# Fitting a nanobody to an anti-sigma factor antagonist

How can one binder cover exposed hydrocarbon while also satisfying the charges and backbone groups beside it? Burying a leucine is usually rewarding, but a polar group taken out of water needs a new partner. That was the problem posed by a patch of helices and loops on an anti-sigma factor antagonist from Nonomuraea. All the structures and binding effects here came from calculation rather than experiment.

The target sequence: MIVVTLSAHMTQRRNGLVLVLKGELDFSTTPRLLEAVSDALTGGTANLLIDAGGLTFCDSHGLEGLLEAQKRINRAGGSMELAHVHGRVRRVLDLSGLGRAFTIV

The starting nanobody: QVQLQESGGGTVQPGGSLKLSCSAAPEISSRIQVMGWFRQAPGQEREFVAGILWRSSFTYYADSVKGRFTISRDNAMNAVYLQMNSVKAEDTAVYYCAAVVTIPRSSPREEAIYWGQGTQVTVSS

Computed backbone of the complex, before any changes:
Amino acid sequence: MIVVTLSAHMTQRRNGLVLVLKGELDFSTTPRLLEAVSDALTGGTANLLIDAGGLTFCDSHGLEGLLEAQKRINRAGGSMELAHVHGRVRRVLDLSGLGRAFTIV
Amino acid sequence: QVQLQESGGGTVQPGGSLKLSCSAAPEISSRIQVMGWFRQAPGQEREFVAGILWRSSFTYYADSVKGRFTISRDNAMNAVYLQMNSVKAEDTAVYYCAAVVTIPRSSPREEAIYWGQGTQVTVSS
């Protein structure tokens, strides 16, 4: 049995569409992130806020997934924001210098 | 034990070029997530210069060096390079190689950062 370690669900909030992440973003779970982003873009949304408050782990595959998500959103004419980045995910972004590639709010 | 070993620093004239190298020790090479370069000028905080995601080779840069510096890697040598072109006086700094690696058998999963000892780059006429 394979245990899914990432929840990625879309919700509508006052300031627009939000993708809420919970769990771990890595090689095995990045496809779930990208599927959710593609669904949002197919629905006509260009701007997306990713709520990373429940994200407990993100490795280089996860970072690549976030970069690809941003690329897809940018190509659709929108922008991607990351919210509630904290803990070890914040530390990896800070230590890698890759936080500069994202809009973190 | 040296985990990251830098080379290539020196003095260069404004507008010139210099190439920095950094090799990772074999005991950490399989766990590298990201490698990159930071720099620190006297009296300033260490600042990010360029980075590369290890598996995809995706590269990213600080705005101040984009278009002038290129980061690259050599898969066979477990090494990362920084090609510095069109250098300016404000590029004068100690350049540090850094690697973010996973810690084996950690629970919860954790990362460590390794730093090189630094190599001086001086841009002067």

Residues were numbered sequentially along each chain, without an antibody numbering scheme. Every mutation was in the nanobody, and each mutant was built from and compared with the reference, meaning the best design up to that point.

## 1. Tyr60Arg

Tyr60Arg, in CDR2, was computed to be about neutral and was not kept. Tyrosine had hydrogen-bonded to the backbone of target Ser96 and rested against Gly97 and Leu98. Arginine kept that packing, reached target Arg100 and Ala101, and bonded to the Arg100 backbone instead, apparently an even trade.

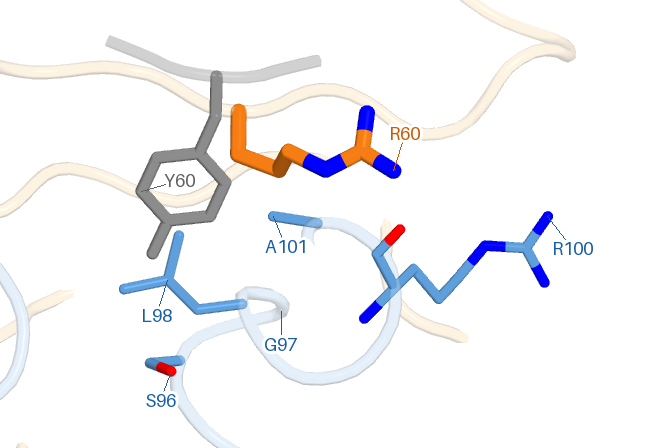
Tyr60Arg, with the old side chain gray, the new one orange, and target Ser96, Gly97, Leu98, Arg100 and Ala101 blue. Here and below, any dashes link polar atoms that lie close in one sampled model; only those that persist from model to model count as bonds in the text.

## 2. Glu110Arg

The CDR3 charge reversal Glu110Arg made little computed difference, so the reference stood. Both side chains only grazed target Arg88, perhaps too lightly for charge to matter.

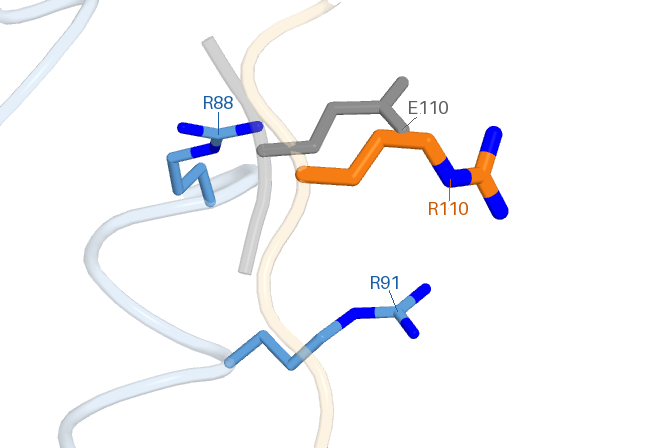
Glu110Arg near target Arg88 and Arg91.

## 3. Phe58Leu and Glu111Ile

Together, Phe58Leu in CDR2 and Glu111Ile in CDR3 were computed to be favorable, and this mutant became the reference. Leucine largely withdrew from target Leu67. Isoleucine kept glutamate's contacts with target Phe57 and Val92 and its main-chain hydrogen bond to Arg91, while adding packing against Arg91. Hydrocarbon probably suited that greasy neighborhood better than a carboxylate, although neither mutation was tested alone.

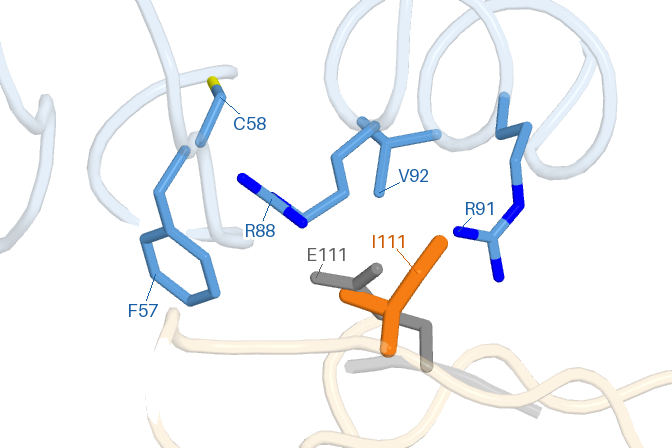
Glu111Ile among target Phe57, Arg91 and Val92.

## 4. Leu53Glu and Ile113Leu

Pairing Leu53Glu in CDR2 with Ile113Leu in CDR3 was computed to be strongly unfavorable. The original residues had touched target Glu64 and Leu95, respectively. Placing a carboxylate beside Glu64 may have caused repulsion, but the mutant could not be placed reliably on the target, leaving no new contacts to inspect.

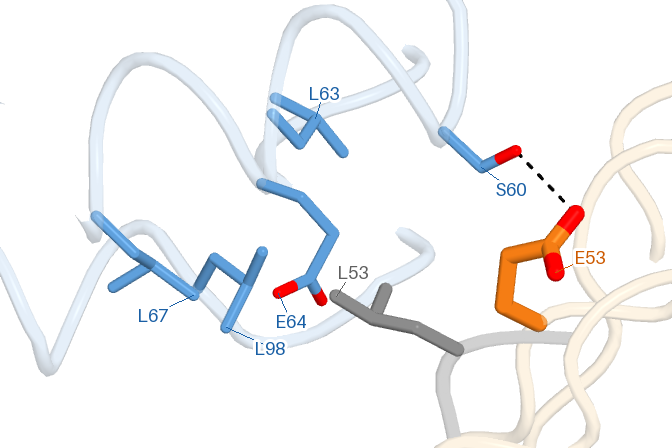
Leu53Glu with target Leu63, Glu64, Leu67 and Leu98.

## 5. Arg55Asp

Arg55Asp, in CDR2, came out roughly neutral and was set aside. Aspartate touched and hydrogen-bonded to target His61 just as arginine had, suggesting that either charge would serve. Binder Tyr60 lost its hold on target Ser96 without an evident net cost.

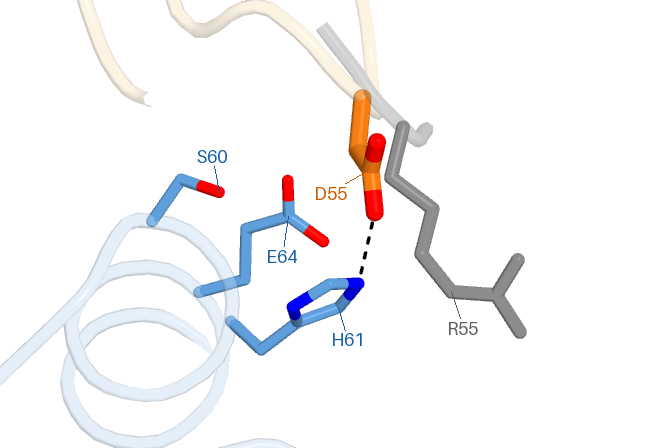
Arg55Asp beside target Ser60, His61 and Glu64.

## 6. Ile113Ala

Trimming CDR3 with Ile113Ala was computed to be strongly favorable, and it was carried forward. Both side chains lay against target Leu95, so the contacts did not explain the gain. The smaller residue may have relieved crowding.

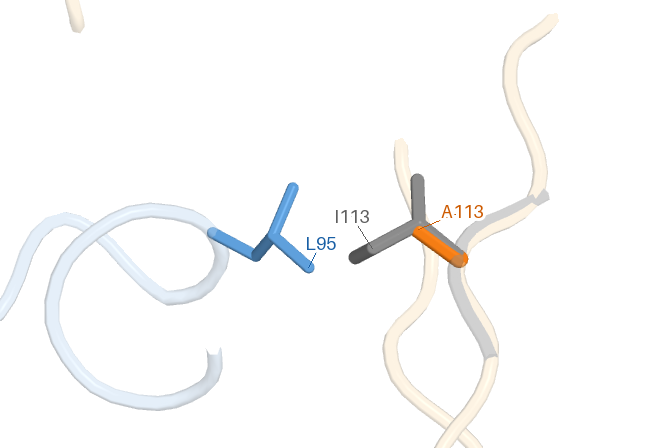
Ile113Ala next to target Leu95.

## 7. Tyr60Phe

Tyr60Phe was computed to be unfavorable. Removing the hydroxyl eliminated the hydrogen bond to the target's Ser96 backbone, and the ring left Ser96 and Gly97 to lie against Leu67 and Leu98. The hydroxyl plausibly helped position the ring, and new contacts elsewhere did not make up the difference.

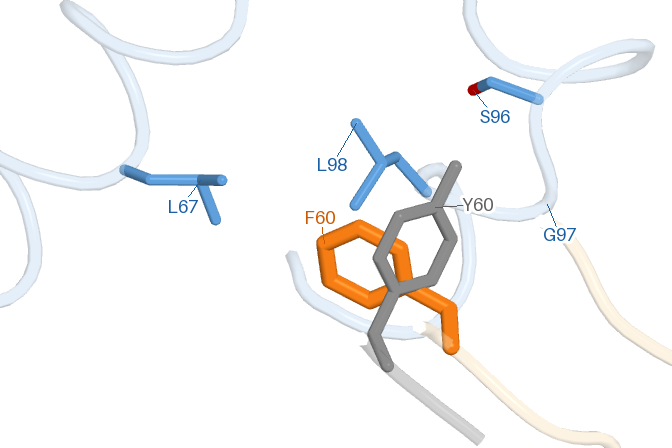
Tyr60Phe with target Leu67, Ser96, Gly97 and Leu98.

## 8. Arg55Gln and Tyr60Asn

The CDR2 pair Arg55Gln and Tyr60Asn was computed to be unfavorable. Glutamine still met target His61, but asparagine kept only target Leu98 among tyrosine's partners. The short side chain at position 60 was the likelier culprit, though the pairing left that uncertain. A new salt bridge from binder Asp63 to target Arg100 did not rescue the mutant.

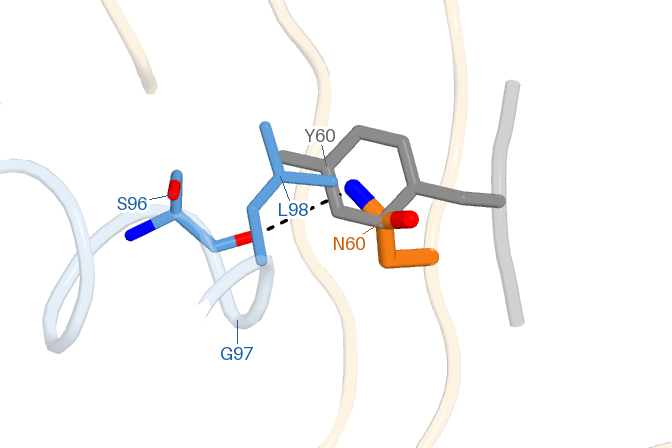
Tyr60Asn beside target Ser96, Gly97 and Leu98.

## 9. Tyr60Arg

On the updated reference, Tyr60Arg was computed to be unfavorable. Arginine again gave up target Ser96 while retaining Gly97 and Leu98, but this time it made no bond to the target's Arg100 backbone. That missing compensation may explain why a once neutral mutation now carried a cost.

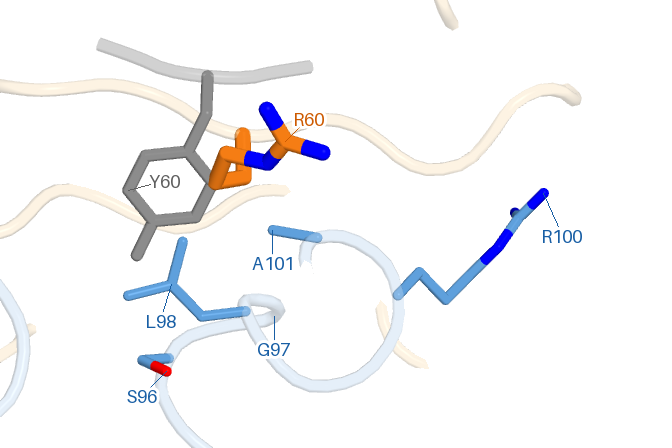
Tyr60Arg with target Ser96, Gly97, Leu98 and Arg100.

## 10. Leu58Gly

Removing a CDR2 side chain through Leu58Gly was computed to be essentially neutral, and leucine stayed. Neither residue held a lasting contact with the target, so there was presumably little to lose.

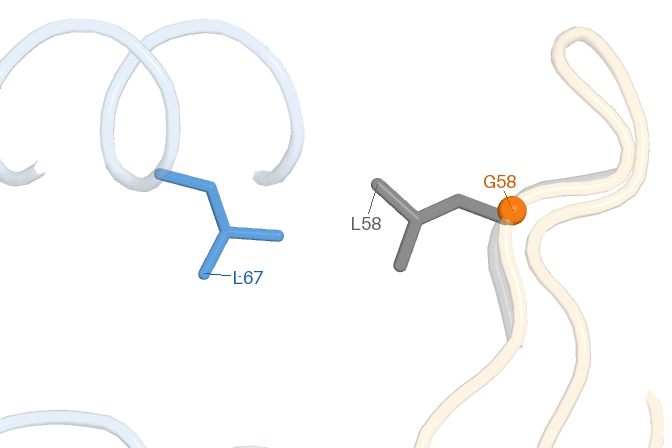
Leu58Gly near target Leu67.

## 11. Val100Leu

Val100Leu, in CDR3, was computed to be favorable and entered the reference. Valine had reached only target Leu95, whereas leucine spanned Val92, Leu95 and Ser96. Binder Ile111 also picked up target Phe57 and Asp59. One extra carbon seemed to cover this largely nonpolar helix face more fully, outweighing a few contacts lost elsewhere.

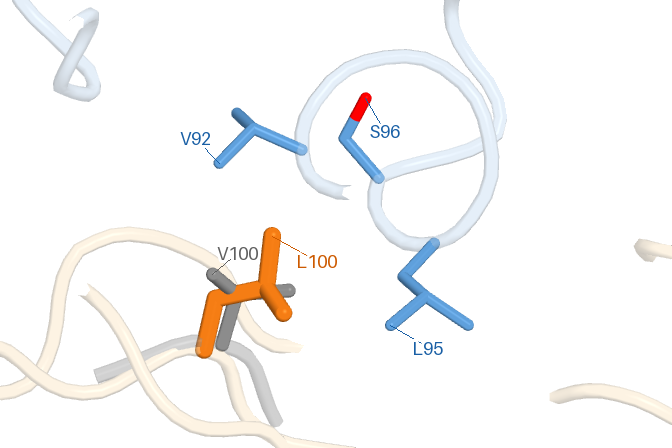
Val100Leu against target Val92, Leu95 and Ser96.

## 12. Leu58Arg

The computed effect of Leu58Arg was negligible, and it was not adopted. Where leucine had no steady partner, arginine reached target Leu67 and formed a salt bridge with Glu64. The cost of ordering and partly dehydrating a flexible side chain may have canceled that attraction.

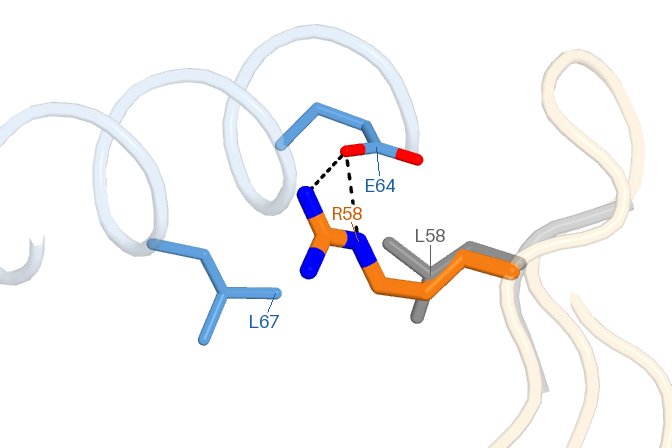
Leu58Arg with target Glu64 and Leu67.

## 13. Arg55Glu and Arg109Leu

Arg55Glu in CDR2 with Arg109Leu in CDR3 was computed to be strongly unfavorable. Glutamate stayed on target His61 and added a hydrogen bond. Leucine, however, found no stable contact, whereas arginine had lain against target Phe57 and formed salt bridges with Glu24 and Asp26. Since position 55 had already tolerated an acid, suspicion fell mainly on the loss of Arg109.

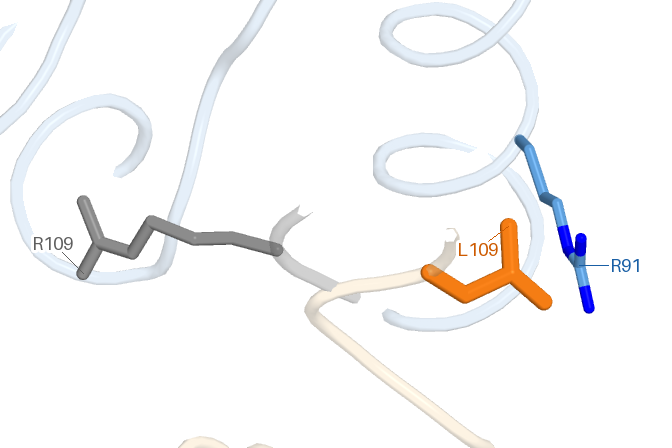
Arg109Leu near target Arg91, with the old binder laid onto the new pose.

## 14. Leu100His

Leu100His was computed to be strongly unfavorable. Histidine touched the same target residues as leucine, namely Val92, Leu95 and Ser96, so the explanation probably lay in its chemistry. A flat, polar ring would be a poor substitute for hydrocarbon against valine and leucine.

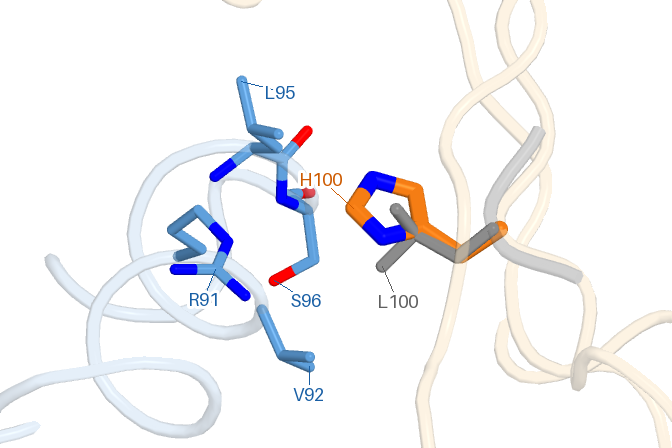
Leu100His facing target Val92, Leu95 and Ser96.

## 15. Gln33His

In CDR1, Gln33His was computed to be unfavorable. Like glutamine, histidine sat against target Asp59 and Ser60 and hydrogen-bonded to both the backbone and side chain of Ser60. The contacts therefore left the penalty unexplained.

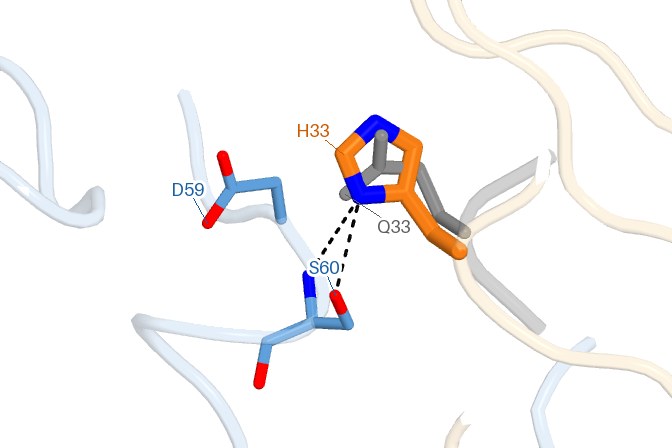
Gln33His beside target Asp59 and Ser60.

## 16. Pro108Asp and Arg109Leu

The adjacent CDR3 mutations Pro108Asp and Arg109Leu were computed to be strongly unfavorable. Proline had rested on target Arg88, while aspartate merely brushed it and Glu24. Leucine kept target Phe57 and bonded through its backbone to Arg88, but the salt bridges to Glu24 and Asp26 vanished. This again implicated the lost positive charge, although Arg109Leu was never tested alone.

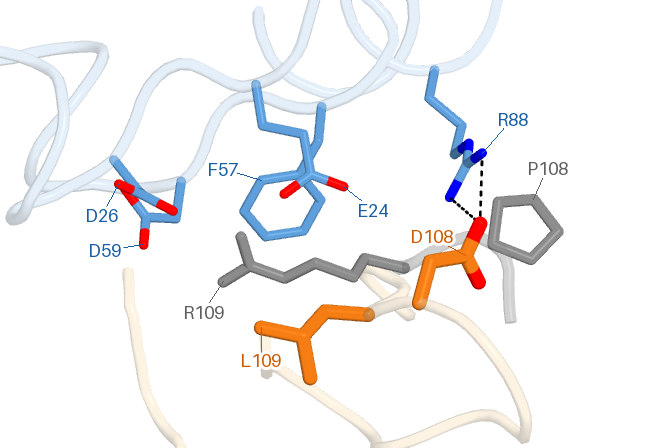
Pro108Asp and Arg109Leu among target Glu24, Asp26, Phe57 and Arg88.

## 17. Gln33Tyr

Gln33Tyr was computed to be strongly unfavorable. Tyrosine remained against target Asp59 and Ser60 but lost both hydrogen bonds to Ser60. Histidine had kept them and suffered less, suggesting that both the bonds and glutamine's slender shape mattered.

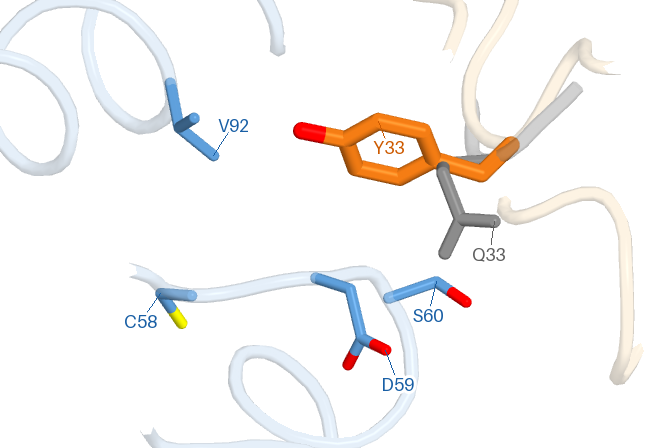
Gln33Tyr with target Cys58, Asp59, Ser60 and Val92.

## 18. Tyr60Phe

Repeated on the reference carrying Leu100, Tyr60Phe was computed to be strongly unfavorable. The ring again exchanged target Ser96 and Gly97 for Leu67, keeping Leu98 but losing the backbone hydrogen bond. That reinforced the case for the hydroxyl, though the contacts did not show why the penalty had grown.

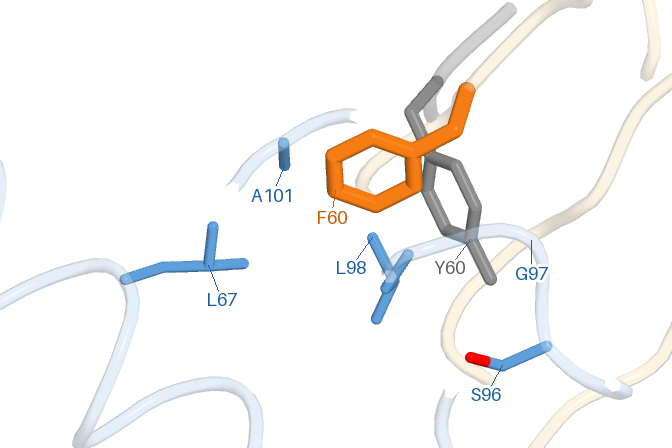
Tyr60Phe among target Leu67, Ser96, Gly97, Leu98 and Ala101.

## 19. Leu53Val and Leu100Ala

Shrinking two side chains, with Leu53Val in CDR2 and Leu100Ala in CDR3, was computed to be unfavorable. Valine preserved the contact with target Glu64, but alanine only skimmed target Val92 and Leu95 and no longer reached Ser96. Binder Tyr60 also let go of Ser96. Thinner coverage of the helix was a plausible cause, though both mutations could have contributed.

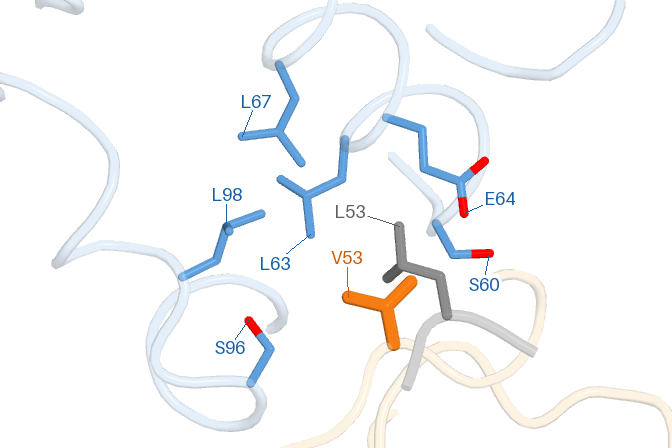
Leu53Val near target Leu63, Glu64, Leu67 and Leu98.

## What the predictions favored

The best design was the mutant made with Val100Leu, which also carried Phe58Leu, Glu111Ile and Ile113Ala. It was computed to be far more favorable than the starting nanobody, and its interface was predicted with confidence.

Its sequence: QVQLQESGGGTVQPGGSLKLSCSAAPEISSRIQVMGWFRQAPGQEREFVAGILWRSSLTYYADSVKGRFTISRDNAMNAVYLQMNSVKAEDTAVYYCAALVTIPRSSPREIAAYWGQGTQVTVSS

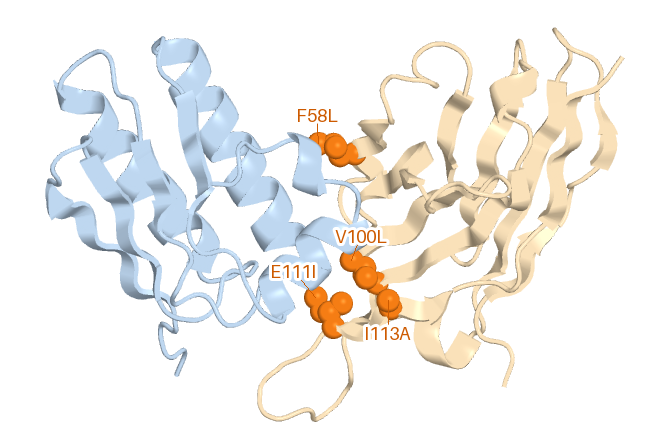
The final complex, with the target pale blue, the binder pale orange and the side chains that differ from the start as orange spheres.

The predictions favored aliphatic side chains of well-matched size in CDR3: leucine at 100 across target Val92, Leu95 and Ser96, isoleucine at 111 against target Phe57 and Val92, and a small alanine at 113. The support for isoleucine came only from a double mutant.

Around that core, they favored specific polar partners. Binder Gln33 hydrogen-bonded to target Ser60, binder Tyr60 offered both a ring and a hydroxyl to the target's stretch from Ser96 to Leu98, and binder Arg109 paired with target Glu24 and Asp26. Binder positions 55, 58 and 110 tolerated the single mutations tried, and even an added salt bridge from 58 brought no predicted gain.

The changes to avoid were histidine at binder position 100, rings at 33 and replacements for Tyr60. On the less direct evidence of double mutants, the predictions also argued against alanine at 100, an acid at 53 and removing the positive charge at 109.